Student: The starting design is a 90-residue minibinder against the restriction endonuclease BglII.

Target: MKFSKYSHCEGLERLQEDRKAEIELSIHKVAVPVEAKAATRIRNAVMSSLHGLGWSKAVPVSPNSDMTIVSSKSKVGLCLQTGNMSRMYADLIKLQTLYLNGAIESGVIILAGSAVAAQLGSNIASSERLRRELLIFRKSLHVPLAIYSLETEA

Starting design: QLYSPDDLDELRRRFDRAVQVVVLLDANGGSDADAAARRRAADDDEEEDEEEEEAEEADELLTRAFGELLALEQRLIERNERERERQQQQ

Predicted structure:
């Protein structure tokens, strides 16, 4: 799949080059067509590739809760969100919490661009909405965050 | 844009409330990661339609908590801009 990438609080600049290459390869290798109900297949294809590159299974956010993010490697926390806006908000809160605790040094979120979101279903979180809202957050959400937007073919 | 200690405390309290909502979502088995893991053994038929429905009250609670945090920080940014402009005119 094609992608665009964006930075919040220098997230792309803080992302290790090896981790960046692994994420970008794993997105690029996805051959699943973008269509209704394809979200789980896209998620599984990306995560299967990342697991093969040494990215972990689900990672607890706190020892006293069941909160998890989908993966991490080398203090880079990863979320992959193909669900609704509230689930995107949960991911942001989880990544910020891990950053405050020193468990990650930077975060990555992979989510749909607007065109992909519209094709995956109704009420799918979009990277354009995320980026607009993150412009407001200067203290509450300051984790260095790399944003990978899944795009359609041009 | 410098925030006062009171502003930072209020932002942190609002953030902590949002964290508590996420904890409730995960405790009730509503975590996306956990839900996705359980569904990987089954084909994607009927359960995908249920995930697209915005019917869960916990999702709305989180959206509200996050929206309140966003609104608070927006108000602080706007207030700080007015303070800076007023000071520059002195």

How does it sit?

Tutor: All structures and binding outcomes here come from computed complexes, not measurements. The binder uses its first and third helices. Its F15, A18, V19 and V22 gather around target I93, while its D26 lies against the target loop carrying D66 and M67. On the third helix, binder D59 pairs with target R87, and binder F66 rests among target Y89, L92, I93, F137 and L141. Further along, binder E73 hydrogen-bonds to the target loop from R138 to S140.

Student: How would you describe the impact of A55L on binding?

Tutor: Negligible, the prediction suggests. Binder A55, on the third helix, has no lasting contact with the target, and the longer leucine only grazes target N84. It probably buries too little surface to matter, and the starting design stays.

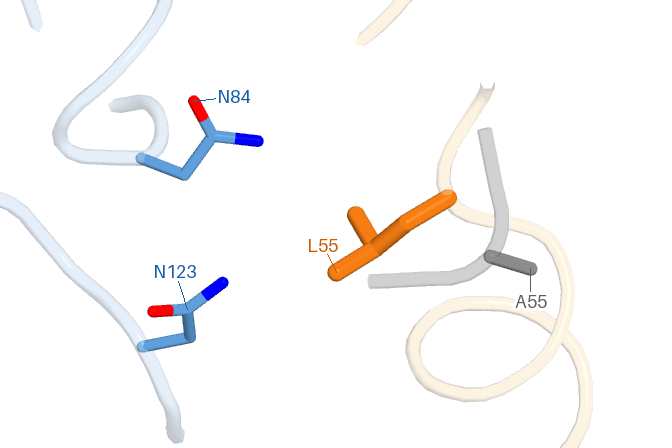
A55L near target N84 and N123, with the old side chain gray, the new one orange and target residues blue. These views use one predicted model apiece and draw its polar contacts as dashes; some don't hold up in repeat predictions, and the text doesn't count them.

Student: Compared with the best design so far, does D26L+A36E improve binding?

Tutor: No, predicted binding declines sharply. Binder D26 lies against target D66 and M67, hydrogen-bonds to the M67 backbone and forms a salt bridge with target K94. Leucine keeps only the packing against M67. The binder also shifts, and its V22 leaves target K94. Position 36, on the second helix, makes no steady contact either way. A bulky hydrophobic group between charged residues is the likelier culprit, but the two edits aren't tested apart.

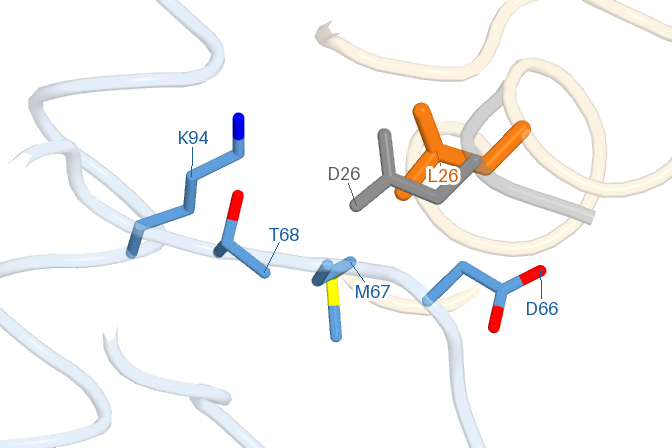
D26L beside target D66, M67, T68 and K94.

Student: Does the binder bind better with E48S?

Tutor: No, it is predicted to bind about the same. Binder E48, on the third helix, merely brushes target T40, and the shorter serine gives up that apparently dispensable touch.

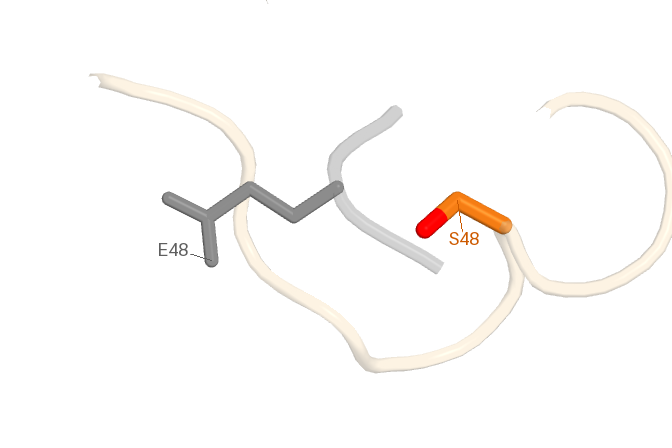
E48S, with the old binder laid onto the new pose and no target residue close enough to draw.

Student: Is complex formation favoured or disfavoured by D32K?

Tutor: Neither, in the model. The edit reverses a charge in a binder loop, where neither side chain engages the target. Binder D26 loses its hydrogen bond to the target M67 backbone at no evident cost.

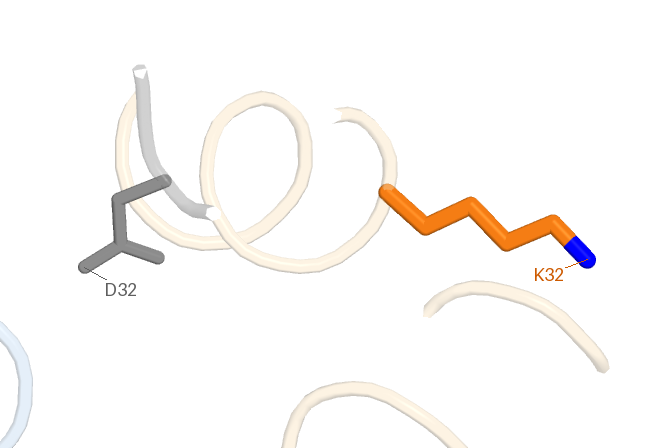
D32K, with the old binder overlaid on the new pose and no target residue nearby.

Student: What impact does D45E have?

Tutor: Most likely none on predicted binding. This third-helix residue keeps its charge and gains a carbon, still without holding the target. Elsewhere, binder L11 meets target K139, and the backbone bond from binder D26 drops out again.

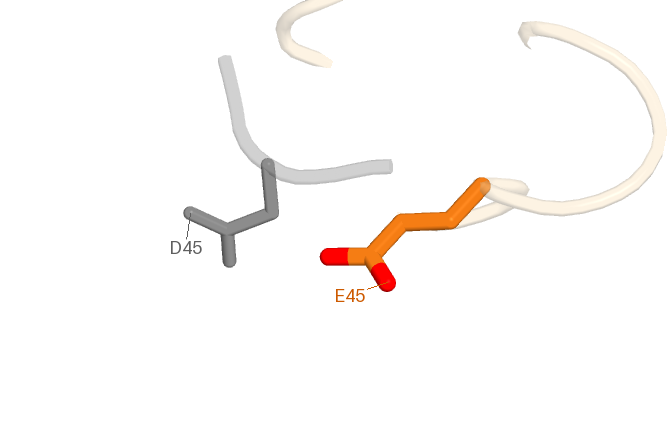
D45E, with the old binder superimposed and no target residue in range.

Student: Does the D26K mutant improve on the best design so far?

Tutor: No, computed binding declines. Lysine forms a salt bridge with target D66, but gives up aspartate's packing, its backbone hydrogen bond and its pairing with target K94. A long, positive side chain may fit poorly so near K94, and a new salt bridge need not repay what it displaces.

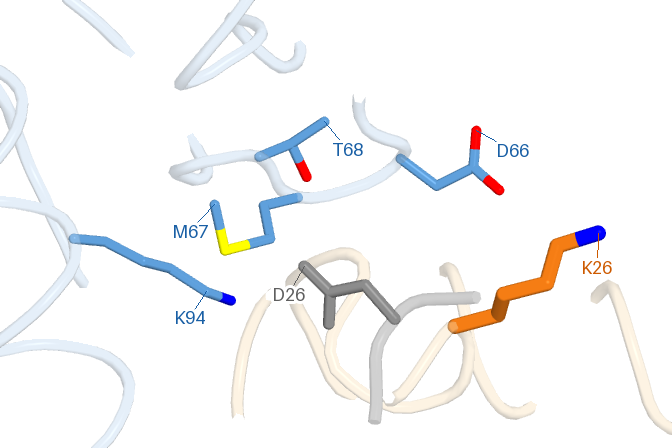
D26K among target D66, M67, T68 and K94.

Student: Is binding better with E54Q?

Tutor: No, it is expected to be about the same. Glutamine removes a charge from the third helix, but neither residue has a stable partner on the target. Binder D26 again loses its backbone bond.

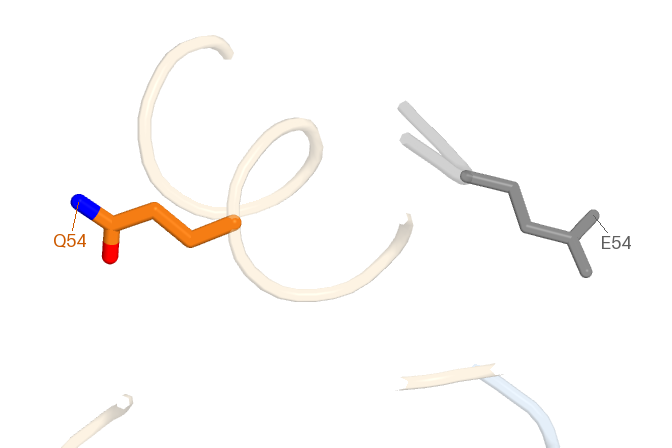
E54Q, with the old binder laid over the new pose and no target residue nearby.

Student: Does E54T favour or disfavour the complex?

Tutor: Neither; predicted formation is unaffected. Threonine is shorter and branched, and it finds no steady contact either, so the charge here seems unimportant. The starting design remains the best design so far.

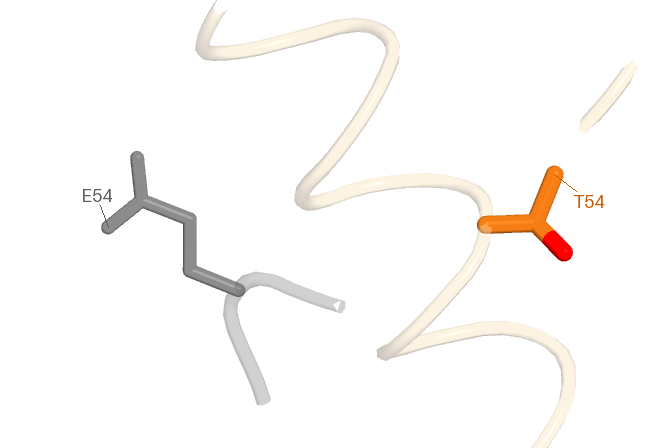
E54T, with the old binder overlaid and no target residue within drawing distance.

Student: How does D26A affect binding?

Tutor: Positively, according to the prediction, and this mutant becomes the best design so far. Alanine still nestles against target D66 and M67, although the hydrogen bond and the salt bridge with target K94 are gone. Perhaps those bonds barely repay the cost of burying an aspartate beside the negative D66. A small neutral residue would avoid that cost without the bulk of leucine or lysine.

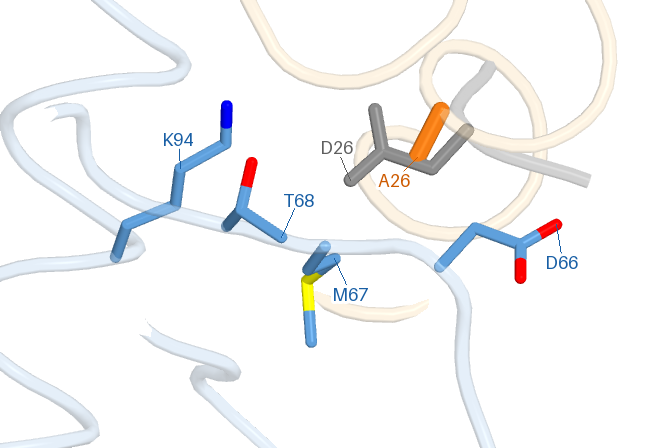
D26A next to target D66, M67, T68 and K94.

Student: With D26A carried forward, does I77E improve binding?

Tutor: No, predicted binding falls steeply. Binder I77, on the third helix, leans on target I136 and R138. The mutant can't be placed reliably on the target, so glutamate's contacts are unknown. Pairing with R138 might look attractive, but a charge beside the hydrophobic I136 may be costly.

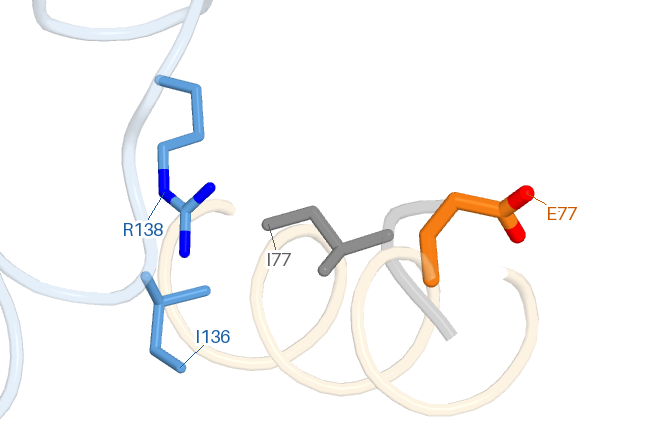
I77E laid onto the earlier design's pose, near target I136 and R138.

Student: Does the binder do better with V19I?

Tutor: No, it is modelled to bind far worse. Binder V19, on the first helix, sits against target I93. Isoleucine only skims target I93 and T97, and binder V23 loses target S65. The extra carbon may hold the helix off a closely fitted surface, so a larger hydrophobic residue ends up packing less.

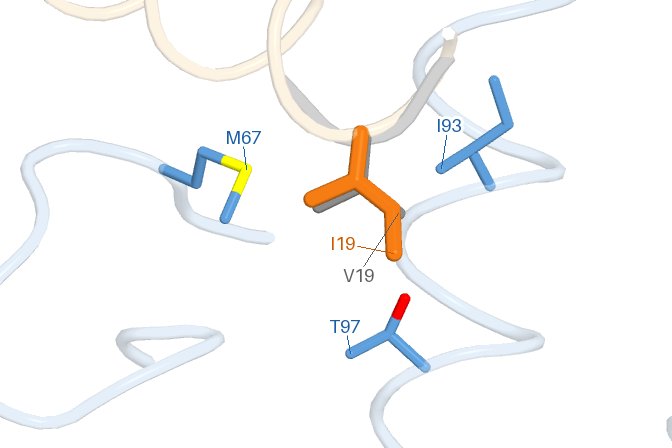
V19I facing target M67, I93 and T97.

Student: Is complex formation favoured or disfavoured by A58I+I77N?

Tutor: Favoured, in the prediction, so both edits join D26A in the best design so far. Binder N77 keeps the contact with target R138 and replaces packing on target I136 with a hydrogen bond to its backbone. A neutral amide can donate such a bond, which a charged glutamate cannot. Binder Q1 also gains a hydrogen bond to R138, while binder E73 stops packing against it. Position 58, on the same helix as N77, has no settled contact before or after. The contacts point toward I77N, but neither edit is isolated, so the credit belongs to the pair.

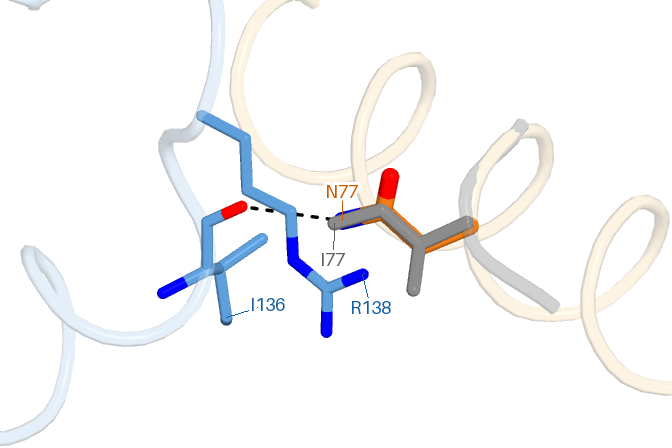
I77N beside target I136 and R138.

Student: How would you describe the impact of A26D+A55L?

Tutor: Negligible for predicted binding, so neither is kept. Like alanine, binder D26 touches target D66 and M67. It also regains the salt bridge with target K94 and bonds to the target T68 backbone. Binder residue 55 grazes target R87 in either form, and binder Q1 loses its hydrogen bond. Alanine's earlier advantage may therefore depend on the other edits present.

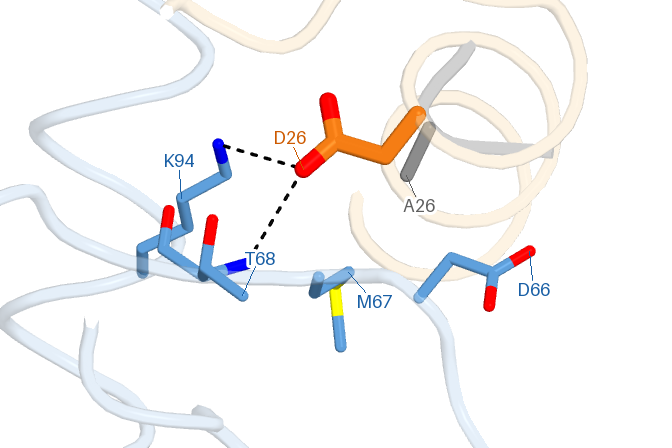
A26D with target D66, M67, T68 and K94.

Student: Against the best design so far, does V19N improve binding?

Tutor: No, computed binding is on a par, and valine stays. Asparagine preserves the packing against target I93, though binder Q1 lets go of target R138. Set beside V19I, this suggests that fit matters more here than hydrophobicity, although the two mutants start from different designs.

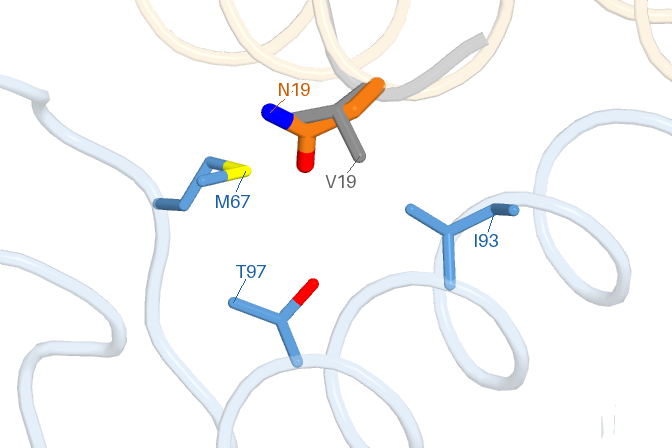
V19N facing target M67, I93 and T97.

Student: Does the binder bind better with L2G+E54I?

Tutor: No, far worse, the model predicts. Neither position holds the target before or after, yet the binder moves, its Q1 losing target R138 and its L8 losing target K139. Glycine might loosen the binder's opening loop, or isoleucine might disturb the third helix, but the contacts don't establish a cause.

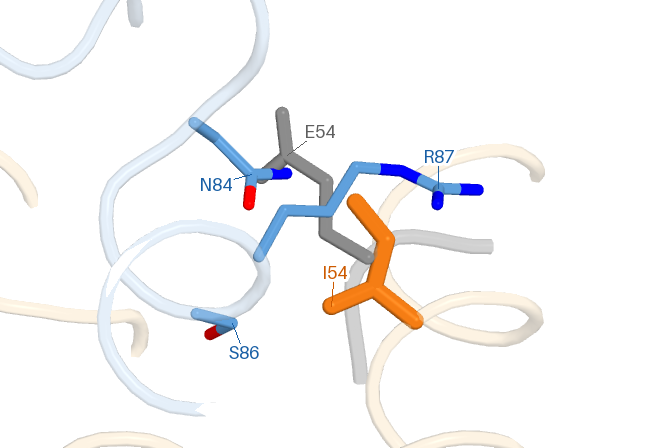
E54I near target N84, S86 and R87, with the old binder laid onto the new pose.

Student: Does D6E favour or disfavour the complex?

Tutor: Neither, as computed, so it isn't kept. Both acidic side chains sit on the first helix without engaging the target. The bond from binder Q1 to target R138 disappears once more, which suggests it contributes little.

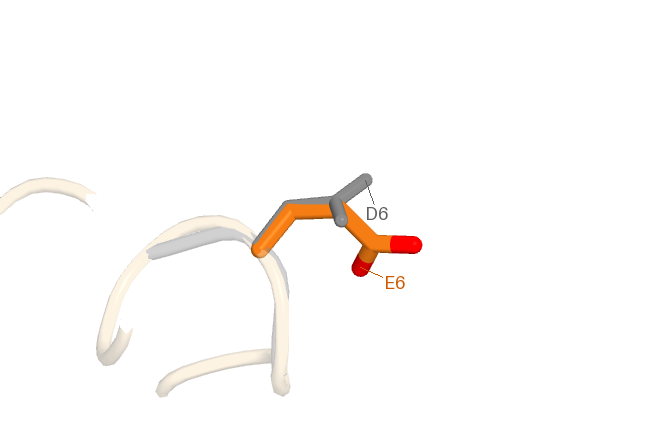
D6E, with no target residue close enough to draw.

Student: Which design comes out best overall?

Tutor: The one carrying D26A+A58I+I77N, which is predicted to bind better than the start and has a confidently modelled interface.

Its sequence: QLYSPDDLDELRRRFDRAVQVVVLLAANGGSDADAAARRRAADDDEEEDEEEEEAEEIDELLTRAFGELLALEQRLNERNERERERQQQQ

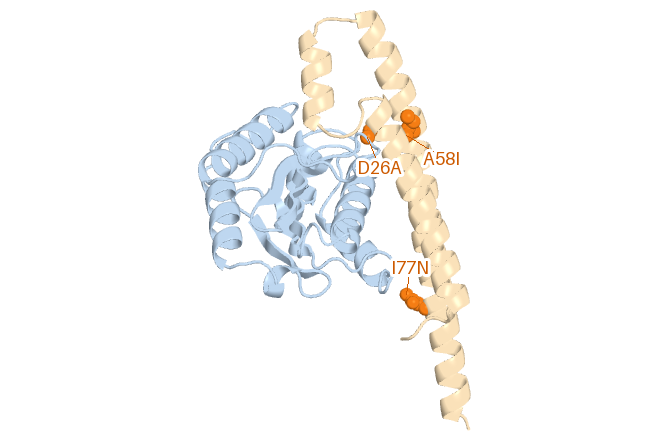
The whole final complex, with the target pale blue, the binder pale orange and the side chains from D26A+A58I+I77N as orange spheres.

Student: What does this target want from a binder?

Tutor: The predictions favour a hydrophobic core with polar anchors on either side. Binder F15, A18, V19 and V22 surround target I93, while binder F66, L69 and L70 cover target F137. Binder D59 holds target N84, S86 and R87, and binder E73 grips the target backbone from R138 to S140. Apart from position 19, these roles rest on modelled contacts alone.

At binder position 26, the predictions favour small alanine, with aspartate a workable alternative. At 19 they accept valine or asparagine, and at 77 they favour an uncharged residue, with asparagine doing best in the company of A58I. They argue against lysine at 26, isoleucine at 19 and glutamate at 77, and against the pairs D26L+A36E and L2G+E54I, both of which shift the binder. Single edits outside the contact surface or at its fringe leave predicted binding about where it is.